The surface this antibody Fv covers on NAD kinase (nadK) from Syntrophomonas wolfei subsp. wolfei runs from the end of a helix, through an acidic loop, and onto a strand with hydrophobic side chains around it.

Target: MKIILVNNRFKENTEKKAQEIAGQLSALNVEVIIDNGLDEPYAGTVDFIMVLGGDGTMLRAARRYGQRAIPVLGVNMGTVGFLSNIEINELAEYLPLILREEYSLEARMMLEVAVFQQQSLLTRVFCLNELLLRSNSPRMLSFALEISGQKLEPYRGDGLIVSTTTGSTAYSLSAGGPIADPQLDAFIVTPVASHIINKRPLVVSPEREISLHLLEEREAIIGIDGQIKMDFGAENRVLIKRAPHPLLMVNLKAKPFFTSIDRSLQRQ

Starting Fv: VH: QVQLVQSGAEVKKPGSSVKVSCKASGGTFSSYAIHWVRQAPGQGLEWMGVIIPILGTADYNQRFKGRVTITADESTSTAYMELSSLRSEDTAVYYCARGHTYKTSSGYFDYWGQGTLVTVSS VL: DIVMTQTPLSLSVTPGQPASISCRSSQSLLHSSGFNYLHWYLQKPGQSPQLLIYRGSNRASGVPDRFSGSGSGTDFTLKISRVEAEDVGVYYCMQALQTPLTFGQGTKLEIK

Co-folded model of the target and the binder:
């Protein structure tokens, strides 16, 4: 059995703990690949991904590995979030179940984000929470939103969020979007500081294609999961679709979403 | 308690098609592979194929490829097997079974449907 | 395709006596994970198959301890230490190493 162990290289306790867990797994004849974010994603075949850390580490794992249909387990290392399933001190208890593949899976929709300069594809990334279009200056943006070729009236404001249901509790929530059940597949389109009164958040079918482009020359940024930043200008366009594969999240321990919302949000 | 409940018995003419349903209850439908197995009268078990609902992908025994289509509807927790161009040798009991994992292989079938008799006669 | 061969195909046993069924595969069922992907099912008269033994030797939930599985690689055995009247039916081995999944021919167990 081969496992990827994802950690955050900037937190000393997570690196030491990752090495301890890798040693325990190796003693059970499990091959371990450590991904601390420094190297390219491991390209070889693996059976399981274990994420040591909070929601941010899970977001990076999802972007790197989410399209490979590999089970991903979130292991909390102190900060309660929305994406962990078990605590680090419970890992030894659940490890036999992991090795026997005795767990259930929960699908989480991801976004496929393609950024163009004119007609040329510049980059394609996948994300678990959201794409943010925002101004990179004190001036407002004027931009066009198209949904499956249907052009909406122009937007004017600080930007726009296109979120998954998993991302509904992230930046989208702060910008006035609804909390969504992460078991639903949908886009949530949330304006950021809109000056157009009738621009409400939209809940959109996952089968739609969403396109954004600027209507005036302005300095803007595309943000991905709050962790990746790309310059965006008048010659650029972004296309957003449901990703080909969901993130396959491992469920070893019941974590009821609705009864835990207040506790998870209070940690902000 | 996981249960798999299949649609009722059918009588078909050669050259027609049949679609058998398998409704799951008491568990997470999408996390587990759903397999189809048939048993001709007085014969053994024959694996036909599998659907992985969480990925929306299917795999088939090549013996049936081209005649069998396996699908799933997550909203109703129901899998379907459709067999076309029916022949008299397709007379059998058709079972659905849940794999203990989402994978097409490596799994054991921990829950079985009650079976659906399909009779093909002219 | 992996061919699965069961012996015997029929078995008549006096109640209280042991029974043994052999299953042989055309290639090793030992996966790199360390598991043997060989499973045993019982089909009682008029019923659907039910899981007895998974991964060569593990009893499924609710299966009496008089049932045991052993073997590795290409050769596997199902044993019943003391046959009871409720054990009547057809026993199948199945490989799950690779698709297509394949079953043995079945072994019919009867009571004398």

All structures and outcomes here are computed, and none has been measured. Numbering is sequential along each chain, with no antibody scheme applied. Binder residues are marked VH or VL, and unmarked ones belong to the target.

At the start, VH I54, VH L55 and VH Y102 cover a hydrophobic patch that includes A69, P71, L105 and L248. VH K103 pairs with E101, while VL F35 and VL R55 rest against R100. Each step is compared with the baseline, meaning the best design so far.

## Step 1: VL 55 and 98

The complex bearing VL R55->L and VL Q98->R is predicted to be looser than the starting one. VL R55, in CDR-L2, lies against R100 and hydrogen bonds to its backbone, a bond leucine's side chain cannot make. VL Q98, in CDR-L3, has no stable contact to lose. The variant has no reliable pose, so the cause stays open. Both swaps are dropped.

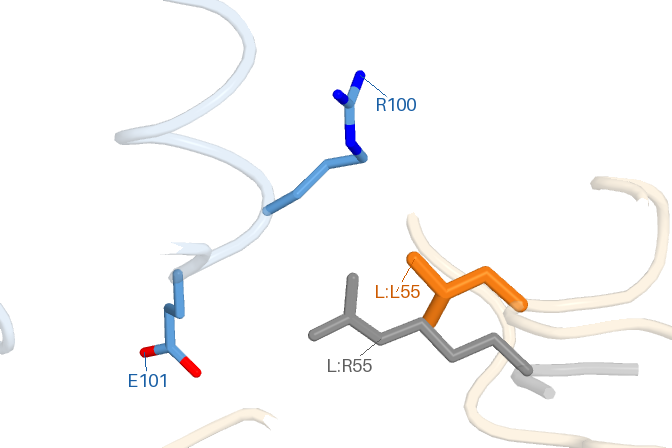
VL R55->L beside R100 and E101, with the old side chain gray, the new one orange and target residues blue. Here and below, any dashes link polar atoms that lie close in one sampled model; the text goes by what most predictions agree on, which may be fewer bonds.

## Step 2: VH 55 and 102, VL 33

After VH L55->I, VH Y102->L and VL S33->I, the binder is predicted to bind more loosely. In the baseline, VH L55 meets A69 and L248, VH Y102 meets P71 and L105, and VL S33 grazes M1. Losing the aromatic ring may leave the patch poorly covered, but the new pose is too uncertain to tell. The baseline stands.

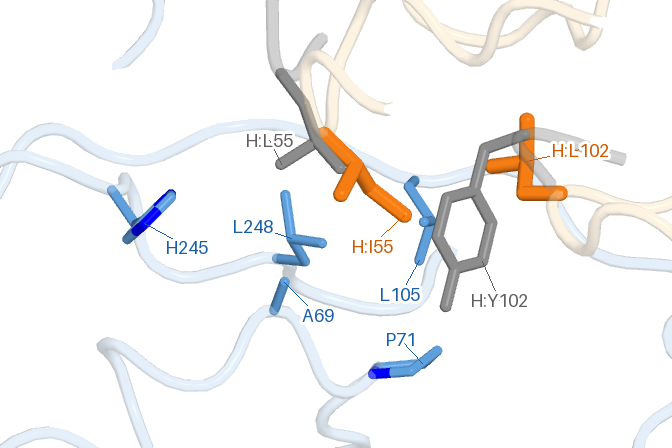
VH L55->I and VH Y102->L among A69, P71, L105, H245 and L248.

## Step 3: CDR-H3, L1 and L2

Together, VH Y102->W, VH S106->H, VL S33->I, VL F35->Y and VL R55->L are expected to raise affinity greatly. VH W102 offers P71 and L105 a larger ring. Marginal contacts firm up, with VH H106 hydrogen bonding to E101 and VL I33 settling against M1. VL Y35 stays on L99 and R100, and VL L55 still touches R100 without the backbone bond.

Elsewhere, VH H100 now bonds to that backbone and VH Y108 to E102, while VH L55 leaves A69. No swap can be credited alone, and all five enter the baseline. Two of them also appear in the earlier losing sets, so a poor combination need not rule out its members.

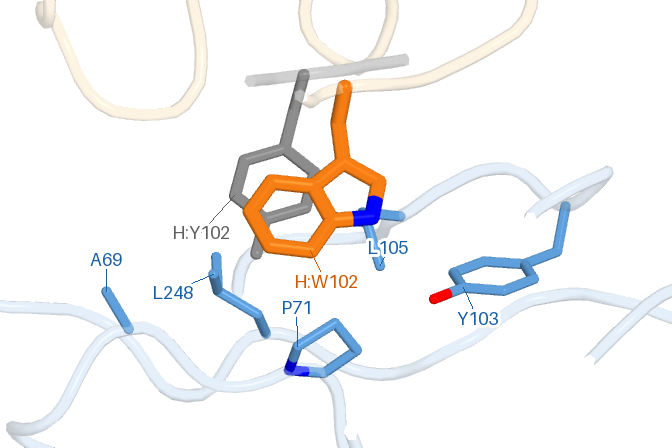
VH Y102->W with A69, P71, Y103, L105 and L248.

## Step 4: VH 106

With VH H106->N, the modelled complex is far looser than the baseline. Asparagine still hydrogen bonds to E101, and VH H100 and VH K103 gain polar contacts with E102 and D47, respectively. However, VH I54 loses E106 and A107, and VH L55 loses L248. This lone swap suggests that histidine's shape helps seat the binder so CDR-H2 reaches the patch. Histidine stays.

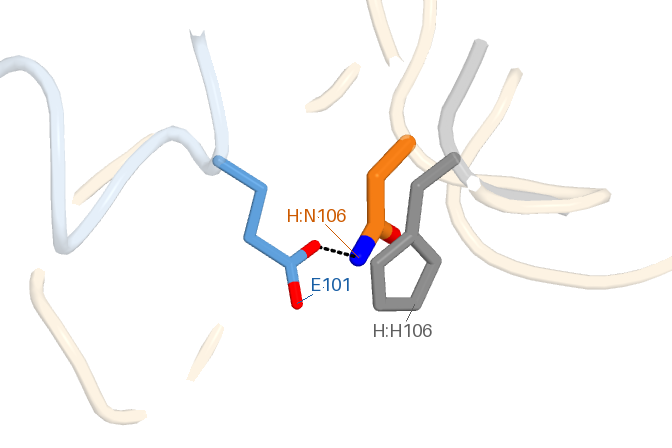
VH H106->N next to E101.

## Step 5: VH 106 and VL 35

After VH H106->Q and VL Y35->F, predicted binding is much weaker. The old residues contact E101 and the L99/R100 pair, respectively, and the new ones cannot be placed with confidence. Given step 4, losing histidine is the likelier cause. Neither swap is kept.

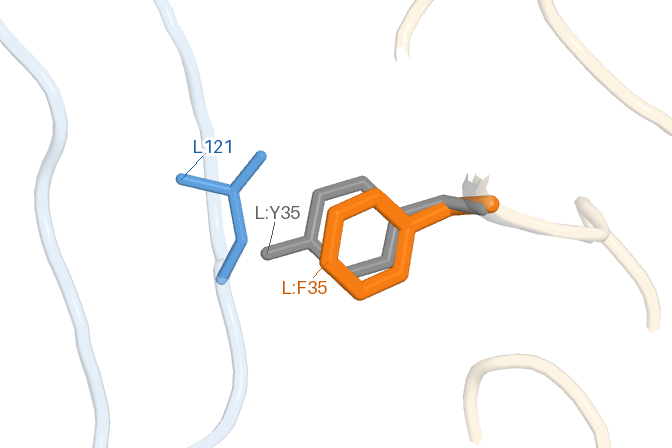
VL Y35->F near L121, with the old binder laid onto the new pose.

## Step 6: VH 35 and VL 35

VH H35->S with VL Y35->F is expected to lower affinity slightly. The VL ring lies against L99 and R100 with or without its hydroxyl, and neither residue at VH 35 holds a target contact. The contacts don't explain the dip, and the baseline is unchanged.

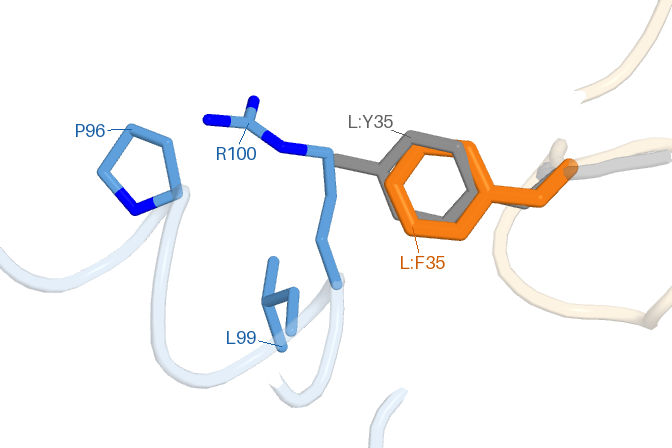
VL Y35->F beside P96, L99 and R100.

## Step 7: VH 104 and VL 35

The complex bearing VH T104->P and VL Y35->F is predicted to be tighter. VL F35 keeps L99 and R100, and VH 104 has no lasting contact before or after. Yet VH K103 gains a salt bridge to D47, and VH L55 returns to A69. Proline may restrain CDR-H3 in a useful shape, though it isn't tested alone. Both swaps carry forward.

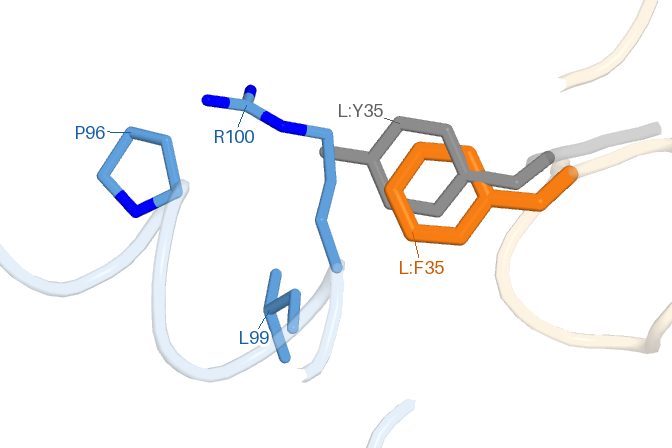
VL Y35->F with P96, L99 and R100.

## Step 8: VL 32, 35 and 58

After VL S32->D, VL F35->L and VL N58->D, the binder is predicted to bind tighter. VL D32 makes a backbone hydrogen bond with N29, where serine only brushes M1 and N29. The smaller VL L35 keeps R100 and cedes L99 to VL I33. VL 58 goes from no stable contact to a salt bridge with R100, a plausible source of the gain, while VH I54 loses E106. All three join the baseline.

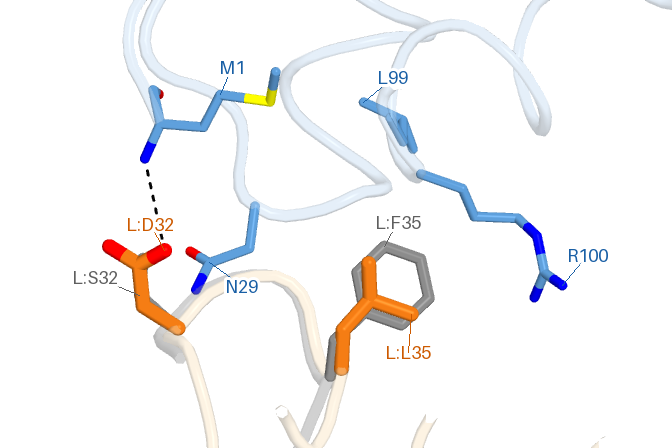
VL F35->L and VL S32->D with M1, N29, L99 and R100.

## Step 9: VL 54

VL Y54->D is expected to lower affinity slightly. This framework tyrosine only skims R100 and E102, whereas aspartate forms a salt bridge with R100. VH Y32 gains S104 and VH I54 regains E106, but VL I33 comes off L99 and VL L55 off R100. With VL D58 already there, another acid may not repay the lost packing. Tyrosine stays.

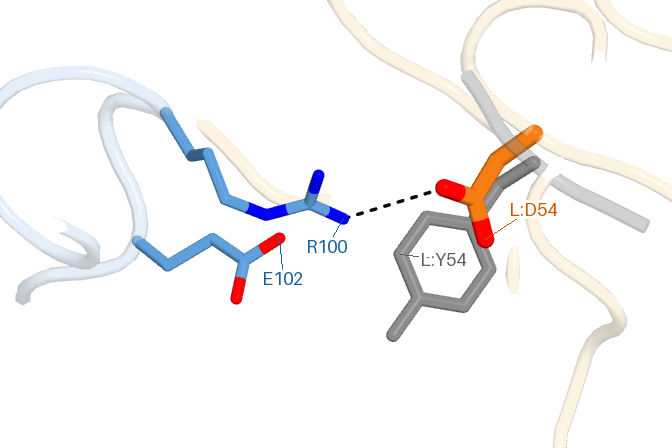
VL Y54->D near R100 and E102.

## Step 10: VH 32

With VH Y32->F, the modelled complex is about as tight as the baseline. Either ring at this CDR-H1 position just grazes Y103 and S104, so the hydroxyl seems dispensable. VH W102 gains packing and a hydrogen bond with Y103, while VH S31 loses S104 and VL I33 loses L99. The swap isn't adopted.

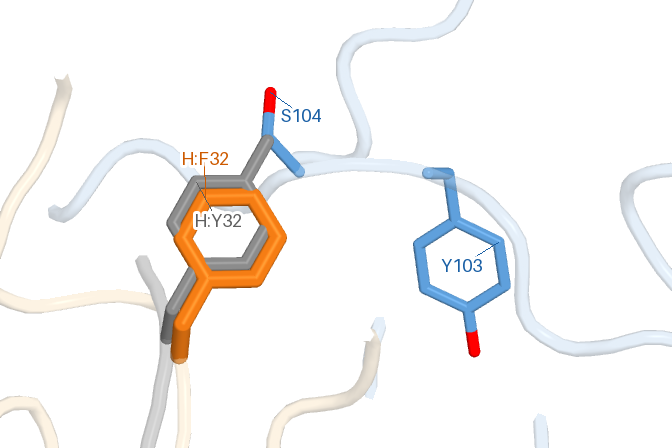
VH Y32->F beside Y103 and S104.

## Step 11: VH 30 and 50, VL 31

After VH S30->R, VH V50->G and VL H31->R, predicted binding is tighter. VL R31 preserves histidine's contact with M1 and adds a salt bridge to D47, which suits its long chain and charged tip. VH R30 now just reaches A107, and VH 50 remains without a stable contact. VH W102 gains L248, while VH K103 loses its D47 bridge and E101 packing, and VH H100 leaves E102. VL R31 looks the likeliest contributor, and the whole set is kept.

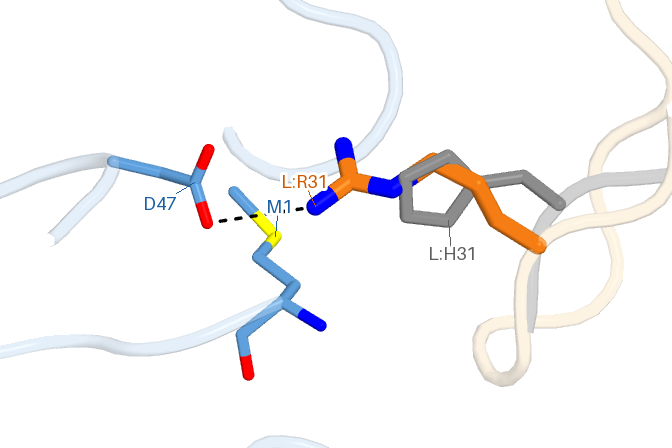
VL H31->R with M1 and D47.

## Step 12: VH 108

VH Y108->H is expected to leave affinity about the same. This CDR-H3 tyrosine only brushes E102 in the current baseline, and histidine makes no lasting contact. VH W102 loses L248 and VL D32 its bond to N29, apparently at little cost. The baseline keeps tyrosine.

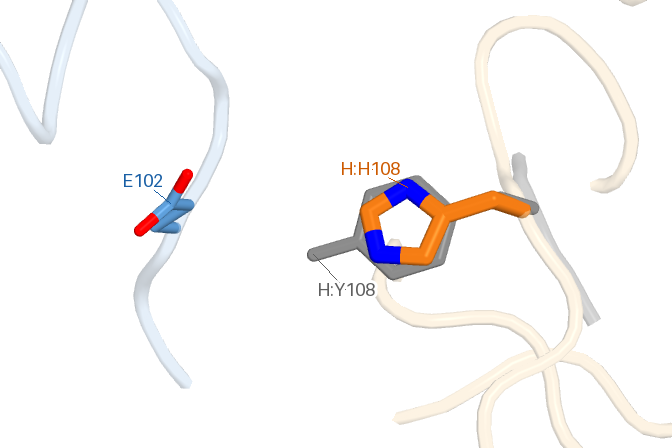
VH Y108->H near E102.

## Step 13: VH 30, 56 and 104

The complex bearing VH R30->K, VH G56->S and VH P104->T is predicted to be about as tight as before. Lysine sits more firmly on A107, and the other two positions still have no stable contact. VH H100 regains E102 as VH W102 loses L248. Removing proline at no net cost is a reason for caution about its role in step 7. None of these is kept.

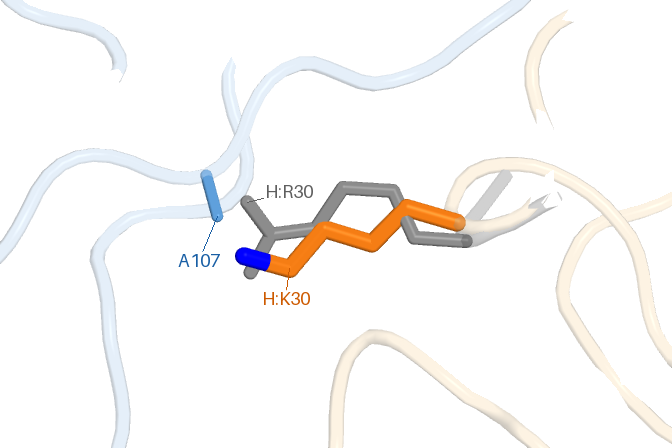
VH R30->K beside A107.

## Step 14: VH 30, 56 and 57

After VH R30->K, VH G56->S and VH T57->R, the binder is predicted to bind much as before. VH 30 loses its faint touch on A107, VH 56 stays uninvolved, and VH R57 newly grazes A69. VH H100 recovers E102 and VH K103 its D47 bridge, without evident benefit. The baseline stands.

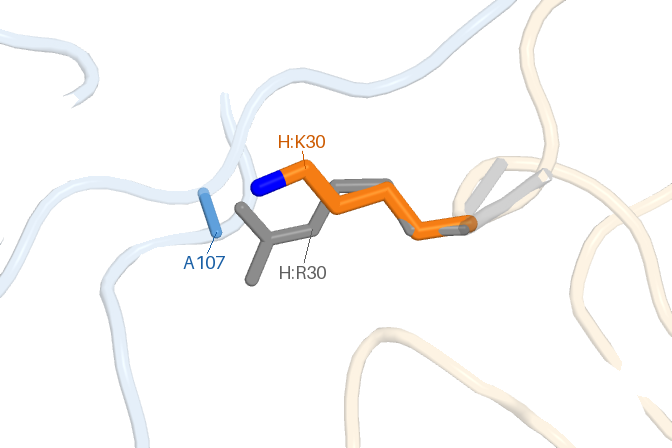
VH R30->K shown with A107.

## Step 15: VH 30 and VL 55

VH R30->K with VL L55->F is expected to raise affinity slightly. Lysine, like arginine, only skims A107. Phenylalanine takes over leucine's contact with R100, and VH H100 again meets E102. An aromatic face suits arginine's flat, charged group, which may explain the edge, though the swaps aren't separated. Both are kept.

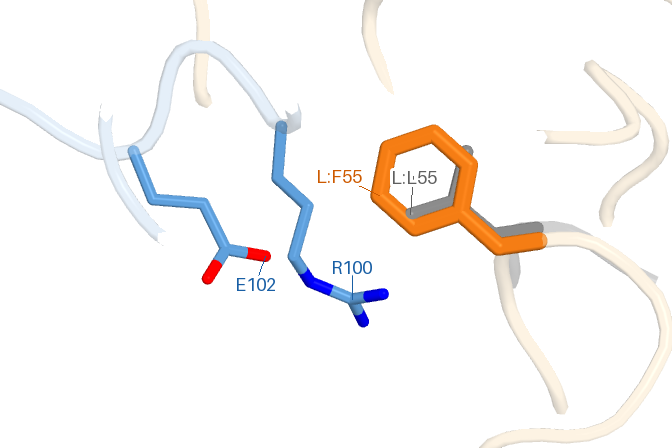
VL L55->F with R100 and E102.

## What this target wants

The step 15 design is the best overall, with predicted binding far stronger than at the start.

Final Fv: VH: QVQLVQSGAEVKKPGSSVKVSCKASGGTFKSYAIHWVRQAPGQGLEWMGGIIPILGTADYNQRFKGRVTITADESTSTAYMELSSLRSEDTAVYYCARGHTWKPSHGYFDYWGQGTLVTVSS VL: DIVMTQTPLSLSVTPGQPASISCRSSQSLLRDIGLNYLHWYLQKPGQSPQLLIYFGSDRASGVPDRFSGSGSGTDFTLKISRVEAEDVGVYYCMQALQTPLTFGQGTKLEIK

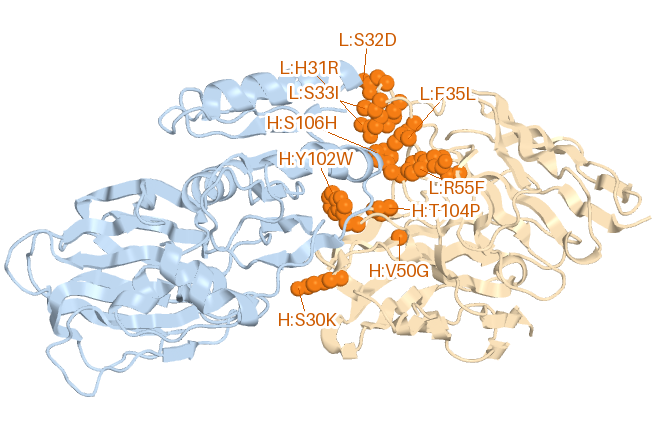
The whole final complex, with the target pale blue, the binder pale orange and side chains that differ from the start as orange spheres.

On the VH side, the predictions favor hydrophobic cover for A69, P71, L105 and L248, using a large aromatic at VH 102 and aliphatic residues at VH 54 and 55. Alongside, VH S31 bonds to the L105 backbone. E101 takes VH K103 and VH H106, and that histidine is the clearest single preference.

On the VL side, they favor surrounding R100 with nonpolar side chains at VL 35 and 55 and an acid at VL 58, while VH H100 holds its backbone. CDR-L1 covers M1, with arginine at VL 31 reaching D47, aspartate at VL 32 by N29, and isoleucine at VL 33 against L99. These preferences come from grouped swaps, so they are less certain individually.

The predictions argue against amide side chains at VH 106 and, mildly, an acid at VL 54. Swaps tried at VH 30, 32, 56, 57 and 108 show no clear benefit of their own. Be wary of a new salt bridge that comes at the price of packing on the hydrophobic patch or around R100.